Fitting an antibody to a FeoA-like domain

How does a binder cover nonpolar side chains when charged ones lie right beside them? At this site, valine, isoleucine and leucine share a stretch of beta strands with arginine and lysine, flanked by loops and a helix. Burying nonpolar surface generally pays, while any polar group that loses its water needs a new partner.

The target is a ferrous iron transporter FeoA-like domain-containing protein from Acidobacteriota: MALSQLEIGKVGVVSTLDLPDDVQHHLMHMGFVPEARVIALRRAPAGDPTVYAIDGLEIALRRDTACSIHIRRASDDLEGQP

The starting binder is an antibody Fv: VH: QVQLVQSGAEVKKPGSSVKVSCKASGGSISVDFYSWVRQAPGQGLEWMGWIVAGVNYKNYAQKFQGRVIITADESSNTAYMELNSLKSEDTAVYYCAKLESDDDDDDGYDYPIALGIWGQGTMVTVSS VL: DIVLTQTPLSLPVSLGDQASISCRSSQSLVDSDGILYLHWYLQKPGQSPKLLIYKVSNRASGVPDRFSGSGSGTDFTLKISRVEAEDLGVYFCSQTDVDLRITFGAGTKLELK

Folding the sequences together gives this model.
Amino acid sequence: MALSQLEIGKVGVVSTLDLPDDVQHHLMHMGFVPEARVIALRRAPAGDPTVYAIDGLEIALRRDTACSIHIRRASDDLEGQP
Amino acid sequence: QVQLVQSGAEVKKPGSSVKVSCKASGGSISVDFYSWVRQAPGQGLEWMGWIVAGVNYKNYAQKFQGRVIITADESSNTAYMELNSLKSEDTAVYYCAKLESDDDDDDGYDYPIALGIWGQGTMVTVSS
Amino acid sequence: DIVLTQTPLSLPVSLGDQASISCRSSQSLVDSDGILYLHWYLQKPGQSPKLLIYKVSNRASGVPDRFSGSGSGTDFTLKISRVEAEDLGVYFCSQTDVDLRITFGAGTKLELK
Repeated sequence: MALSQLEIGKVGVVSTLDLPDDVQHHLMHMGFVPEARVIALRRAPAGDPTVYAIDGLEIALRRDTACSIHIRRASDDLEGQP
Repeated sequence: QVQLVQSGAEVKKPGSSVKVSCKASGGSISVDFYSWVRQAPGQGLEWMGWIVAGVNYKNYAQKFQGRVIITADESSNTAYMELNSLKSEDTAVYYCAKLESDDDDDDGYDYPIALGIWGQGTMVTVSS
Repeated sequence: DIVLTQTPLSLPVSLGDQASISCRSSQSLVDSDGILYLHWYLQKPGQSPKLLIYKVSNRASGVPDRFSGSGSGTDFTLKISRVEAEDLGVYFCSQTDVDLRITFGAGTKLELK
């Protein structure tokens, strides 16, 4: 699923980024790397941008950026946990 | 169903610290908001802060900033609240509670809304 | 932080009475999506608080329909149509703000006359 589809208060796990190289490298420097955990915190009045927390930092991402960050819900992994 | 079981009652001296534990079962400490709320005898509820352990994200009430440390151990599925420099007015029942997120509704928004699941509480008495 | 003011602080009733509890916020609680994050909890004697009403008017699971919540802006009300003995205790309103910070009202004790 895309990061832009992550519900507020839910934790996602980053899989891949599909963005222009300079944007992608900047986001990876901010902590958007494979297997990193991210939470959606709040949305602005118009529903965009969304504020996320990752690696202890808050970052606002527009939907057109967040839709190119591929994730899975962390809750989907819980059924497979020992 | 998530259940929250807290550590037992404690008696402390002024100036000391207390660390209360909250073990979750039926859910994961890593993916949900776990809050701490206290209630002095005969008084109302005070929110102290919360943690989301899986992203190491915390928020504290201004009143407790600098005295409270909220942590979690993902391997034991346990949240902790440590309160330092205890005073007699810190005598209270300390609750852990899980912040429930609403599922997606027709408008596509899903917000953390309310403290839906509460631990049994831990009495901390501070007396000289 | 948002301050919630509950009135009355004590509400003596007889069983079968209608009861009404007010919660007033220091700021409007309407966010940009039109959702209000104002909640009500009941704490019975010797028990942990329990969620009663969330987002102004939604009853939590297992809450009887004699409980209803209403309000908008800064003024919110919890109503009990016919008080039963199991409804006695302290009622707290609460809000969750945009940063997910939480505040509570001082509580309203519902008690027998």

HC and LC mark the binder's heavy and light chains, and residues without either label belong to the target. Numbering runs sequentially along each chain. All structures and binding effects here are computed estimates that experiments would have to confirm. Each candidate is compared with the parent sequence, the best design up to that point.

1. The first candidate carries HC Val31Glu in CDR-H1, where the valine rests against the target's helical Ala74 and Leu78. The way I read the prediction, this edit is a loss for binding. No reliable pose emerges, so the new contacts are unknown, but a carboxylate probably suits these nonpolar neighbours poorly. The valine stays.

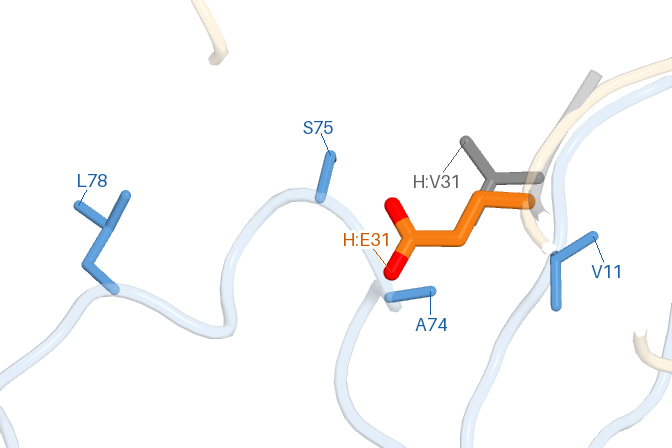
HC Val31Glu near Val11, Ala74, Ser75 and Leu78, with the old side chain gray, the new one orange and target residues blue. These views use one predicted model apiece and draw its polar contacts as dashes; the text goes by what most predictions agree on, which may be fewer bonds.

2. Next comes HC Ser30Trp/LC Asp99Tyr. The serine grazes Val11 and Arg37, and the aspartate forms a salt bridge with Arg42. The binder carrying both edits is predicted to underperform the parent sequence. Its placement on the target is uncertain. Tyrosine cannot replace the ion pair and tryptophan may crowd the site, but we cannot tell which matters. Neither is kept.

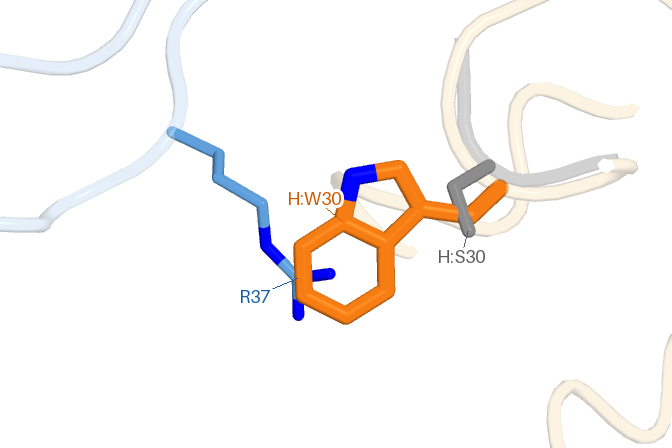
HC Ser30Trp with the target's Arg37.

3. Consider HC Asn56Ile/Ser101Gly/Asp104Ser. The asparagine lies lightly against Gly56, the serine skims Ile8, Gly9 and Lys10, and the aspartate sits near the like charge of Glu7. Introducing these edits lowers the predicted affinity. Again there is no trustworthy pose to explain why. Any relief of charge repulsion is apparently not enough, and all three are dropped.

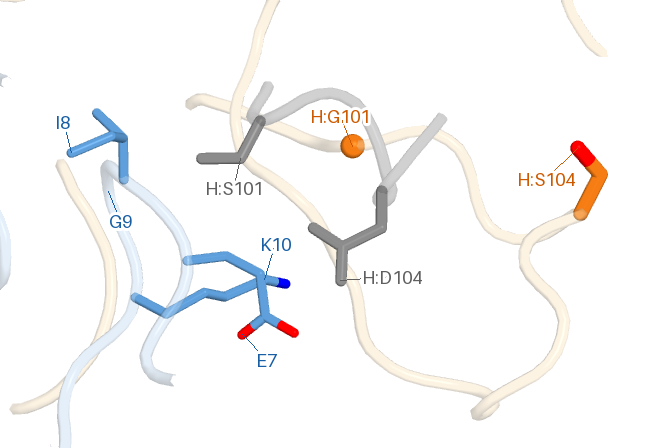
HC Ser101Gly and Asp104Ser with Glu7, Ile8, Gly9 and Lys10.

4. HC Gly54Ala adds a methyl group in CDR-H2, where the glycine only brushes Arg37. Going by the model, this edit strengthens binding. The alanine packs against Arg37 and hydrogen-bonds to it through the backbone. The methyl probably covers part of the arginine side chain while restricting the loop's flexibility. This candidate becomes the parent sequence.

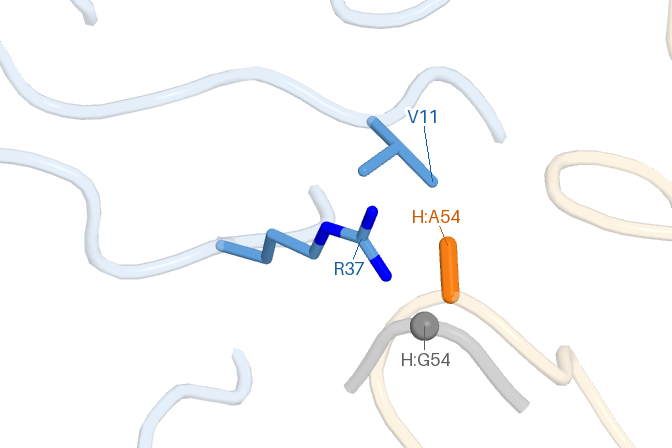
HC Gly54Ala with Val11 and Arg37.

5. HC Asp110Asn removes a charge from CDR-H3. The aspartate touches Glu7 and Ile8 in the starting model but has no consistent partner in the parent sequence. As computed, the edit makes little difference to binding. The asparagine only skirts Glu7, Ile8 and Lys10, perhaps too loosely to matter. The parent sequence stands.

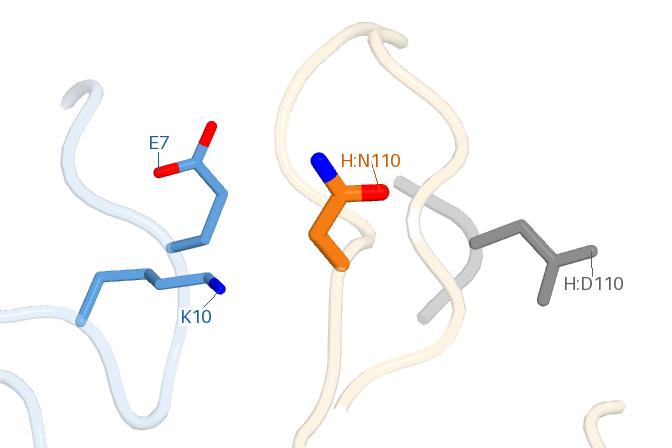
HC Asp110Asn with Glu7 and Lys10, the old binder laid onto the new pose.

6. Now take HC Tyr57Thr/Asp110Asn/Tyr111Arg. HC Tyr57 covers Leu41, Ala53 and Glu58 and hydrogen-bonds to the last; HC Asp110 has no regular contact; HC Tyr111 leans on Ile8. This binder is predicted to outperform the parent sequence. The threonine retains contact with Leu41, the asparagine skims Glu7, Ile8 and Lys10, and the arginine grazes Ile8. These sparser contacts do not explain the gain, though a less negative CDR-H3 may sit more easily near Glu7. Since the asparagine changed little alone, one or both tyrosine replacements probably contribute. All three carry forward.

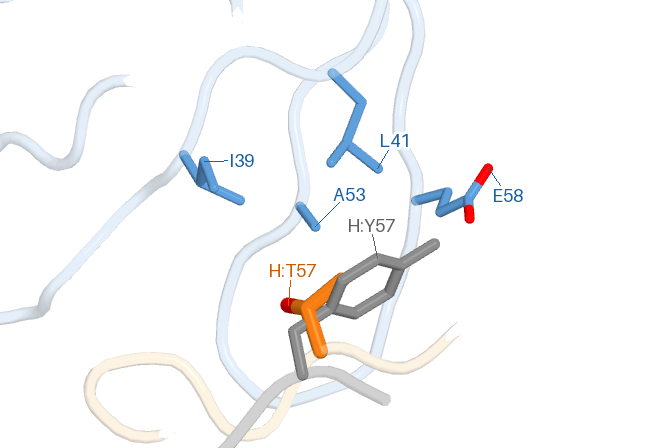
HC Tyr57Thr with Ile39, Leu41, Ala53 and Glu58.

7. HC Ala54Gly/Asn110Asp reverses two earlier edits. The alanine packs against and hydrogen-bonds to Arg37, while the asparagine lies loosely by Glu7, Ile8 and Lys10. Introducing this pair reduces the computed affinity. Glycine keeps the backbone hydrogen bond but loses the packing, and aspartate merely brushes Ile8. Candidates 4 and 5 suggest that the missing methyl is the main cost. The parent sequence is retained.

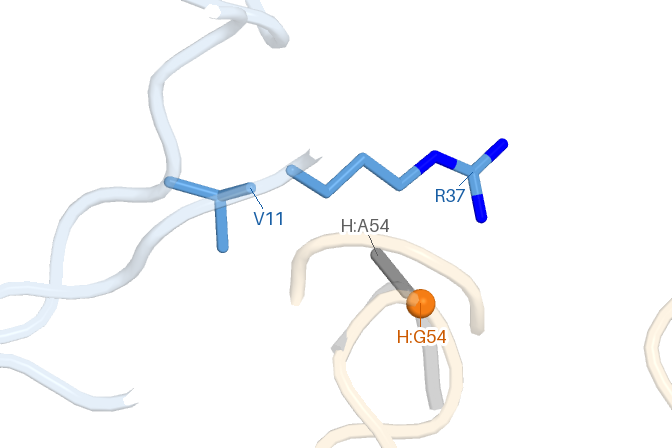
HC Ala54Gly with Val11 and Arg37.

8. HC Val31Glu returns in the current background, where the valine contacts Val11, Ala74 and Leu78. The model's verdict is that it weakens binding greatly. Glutamate still reaches Val11 and Ala74 but loses Leu78, and HC Val55 gains a backbone hydrogen bond with Gly56. Stripping water from a carboxylate in a nonpolar patch is the likely penalty. The edit is discarded.

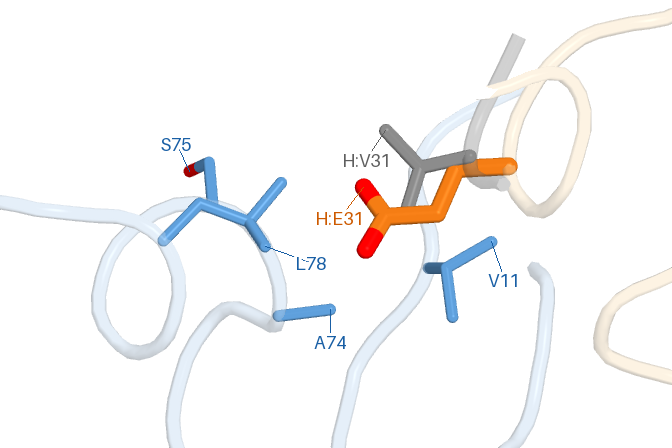
HC Val31Glu with Val11, Ala74, Ser75 and Leu78.

9. HC Tyr109Asp/LC Leu100His alters both CDR3 loops. The tyrosine just reaches Glu7, and the leucine makes glancing contact with Leu41. As I read the prediction, the pair is a gain for binding. The aspartate has no lasting target contact, while the histidine hydrogen-bonds to the backbone of Leu41. Satisfying a main-chain polar group is a plausible reason, although neither edit is tested alone. Both enter the parent sequence.

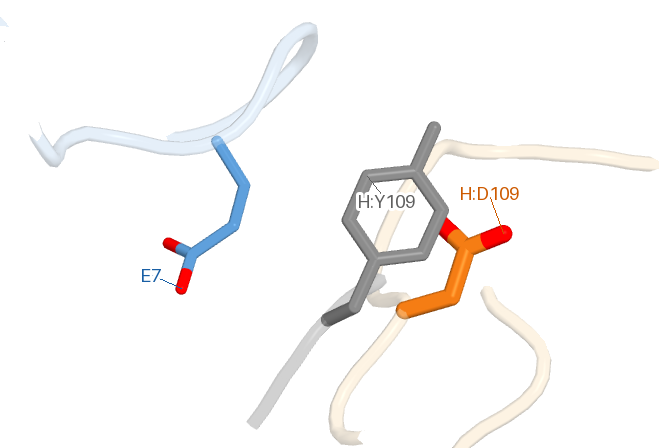
HC Tyr109Asp with the target's Glu7.

10. HC Val31Asp puts a shorter acid in place of the valine, which now lies against Val11 and Leu78. This candidate is expected to bind less well than the parent sequence. Aspartate keeps Val11 and forms a salt bridge with Arg37, and HC Val55 gains a backbone bond to Gly56. However, both this position and HC Ser28 lose Leu78, and HC Ala54 loses its hydrogen bond to Arg37. The new ion pair seems not to repay what it displaces, so valine remains.

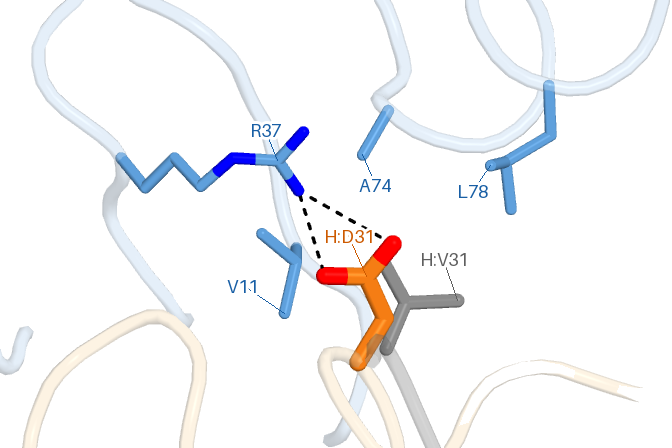
HC Val31Asp with Val11, Arg37, Ala74 and Leu78.

11. The next candidate is HC Ala54Pro/Asn110Asp/LC Asp99Glu. The alanine packs and hydrogen-bonds at Arg37, the asparagine grazes Glu7, Ile8 and Lys10, and LC Asp99 pairs with Arg42. Introducing these edits sharply lowers the predicted affinity. Proline contacts Val11 and Arg37 without the hydrogen bond, the new aspartate skims Glu7 and Ile8, and glutamate no longer bridges to Arg42. Nearby packing also shifts, with HC Val31 trading Val11 for Ala74. Proline's constrained backbone and glutamate's extra length could each spoil a polar contact. None is kept.

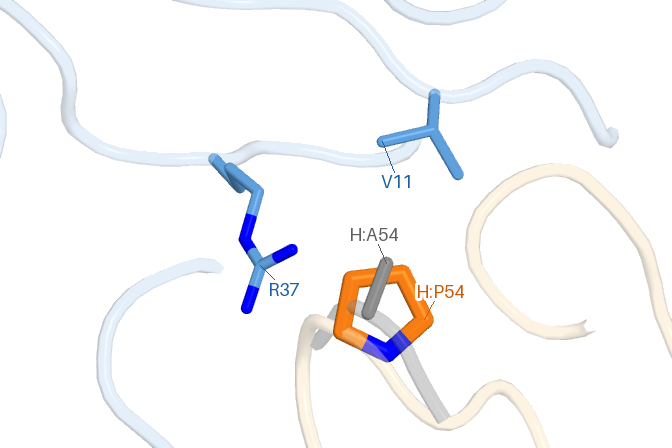
HC Ala54Pro with Val11 and Arg37.

12. HC Phe33Arg/Val52Trp/Ser101Gln changes the centre of the interface. The phenylalanine covers Gly9 and Ile39, the valine also meets Ile39, and the serine now hydrogen-bonds to Lys10. By the calculation, these edits weaken binding severely. No dependable pose is found. Charge and extra bulk around Ile39 are reasonable suspects, but the effects cannot be separated, and the parent sequence is unchanged.

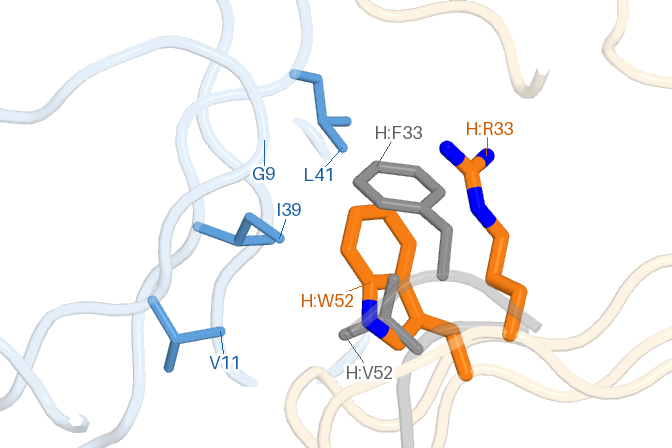
HC Val52Trp and Phe33Arg with Gly9, Val11, Ile39 and Leu41.

13. In HC Phe33Trp/Val55Ala/Ser101Gly, the outgoing phenylalanine sits on Gly9 and Ile39, the valine spans Arg37, Val38 and Ile39, and the serine bonds to Lys10. I read the computed result as a loss for binding. Tryptophan keeps the ring's contacts, adds Leu41 and hydrogen-bonds to the Gly9 backbone, and HC Ala54 picks up Val11. Yet the new alanine holds only Ile39, and glycine gives up Lys10. These losses may outweigh the additions, or the larger ring may itself fit poorly. The set is dropped.

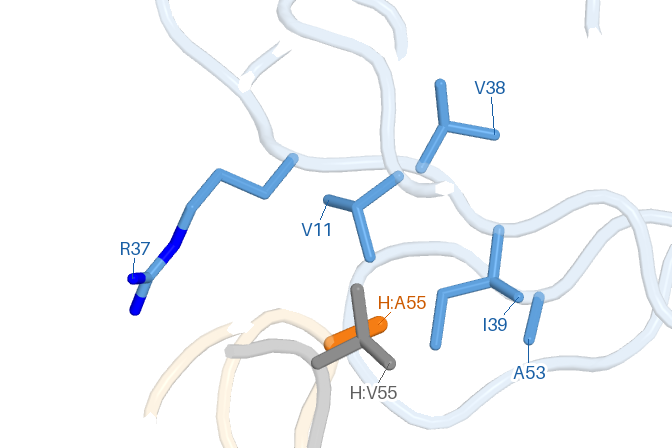
HC Val55Ala with Val11, Arg37, Val38, Ile39 and Ala53.

14. HC Val31Ile/Val55Ser replaces two valines, the first against Val11 and Leu78, the second along Arg37, Val38 and Ile39. The binder carrying them roughly matches the parent sequence in predicted binding. Isoleucine preserves the nonpolar contacts and adds Ser75. Serine packs only against Ile39, but its backbone hydrogen-bonds with those of Asp55 and Gly56. LC Asp99 also packs against Arg42. Gains and losses may cancel, and both valines stay.

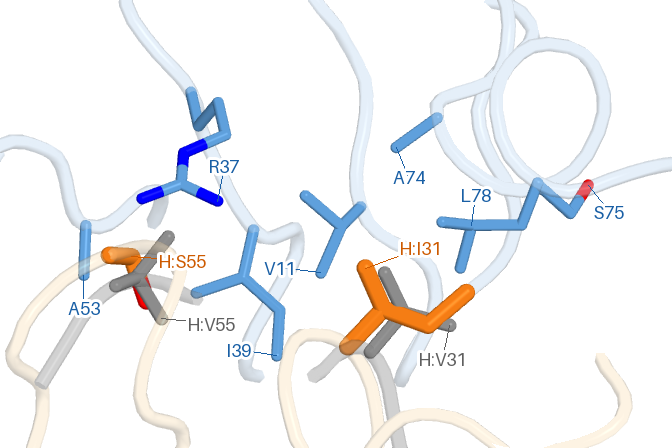
HC Val55Ser and Val31Ile with Val11, Arg37, Ile39, Ala53, Ala74, Ser75 and Leu78.

15. HC Phe33Tyr adds a hydroxyl to the ring that covers Gly9 and Ile39. Introducing it lowers the modelled affinity. The ring keeps those contacts, but LC His100 loses its hydrogen bond to the Leu41 backbone. The hydroxyl gains no evident partner and may disturb the neighbouring fit. Phenylalanine is retained.

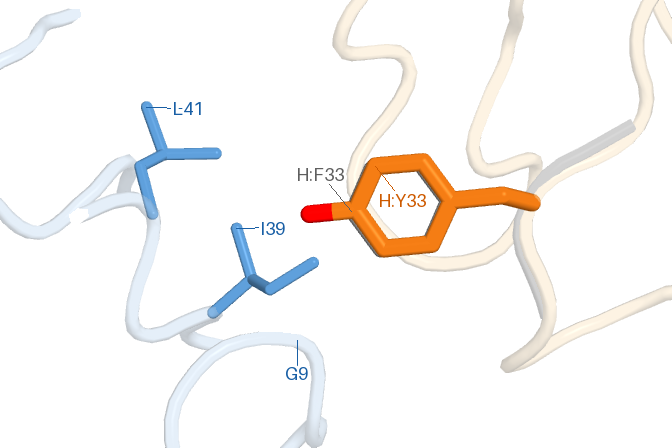
HC Phe33Tyr with Gly9, Ile39 and Leu41.

The best design overall is candidate 9, which combines HC Gly54Ala/Tyr57Thr/Tyr109Asp/Asp110Asn/Tyr111Arg with LC Leu100His. It is predicted to bind far better than the starting antibody, through a confidently modelled interface.

Its sequence is: VH: QVQLVQSGAEVKKPGSSVKVSCKASGGSISVDFYSWVRQAPGQGLEWMGWIVAAVNTKNYAQKFQGRVIITADESSNTAYMELNSLKSEDTAVYYCAKLESDDDDDDGDNRPIALGIWGQGTMVTVSS VL: DIVLTQTPLSLPVSLGDQASISCRSSQSLVDSDGILYLHWYLQKPGQSPKLLIYKVSNRASGVPDRFSGSGSGTDFTLKISRVEAEDLGVYFCSQTDVDHRITFGAGTKLELK

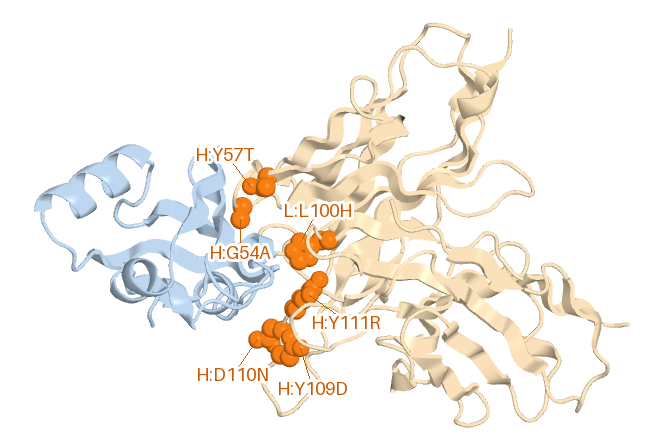
The final complex, with the target pale blue, the binder pale orange and side chains that differ from the start as orange spheres.

What does this target want? The predictions favor a closely fitted nonpolar centre: phenylalanine at HC 33 over Gly9 and Ile39, supported by valines at HC 52 and 55. HC 31 suits a branched nonpolar side chain against Val11 and Leu78, and HC 54 suits alanine beside Arg37. Threonine serves at HC 57 against Leu41 and Ala53, while HC Arg111 and HC Pro112 cover Ile8 and Gly9.

Around this centre, the favored design pairs HC Glu74 with Arg37 and LC Asp99 with Arg42, and hydrogen-bonds HC Ser101 to Lys10 and LC His100 to the Leu41 backbone. Their individual worth is not isolated.

The predictions argue most directly against acids at HC 31, even one that makes a salt bridge, and against tyrosine or glycine replacing HC Phe33 or HC Ala54, respectively. From combined edits, they also suggest avoiding proline at HC 54, charge or extra bulk around Ile39, and replacements of LC Asp99 or HC Ser101 that give up their polar contacts.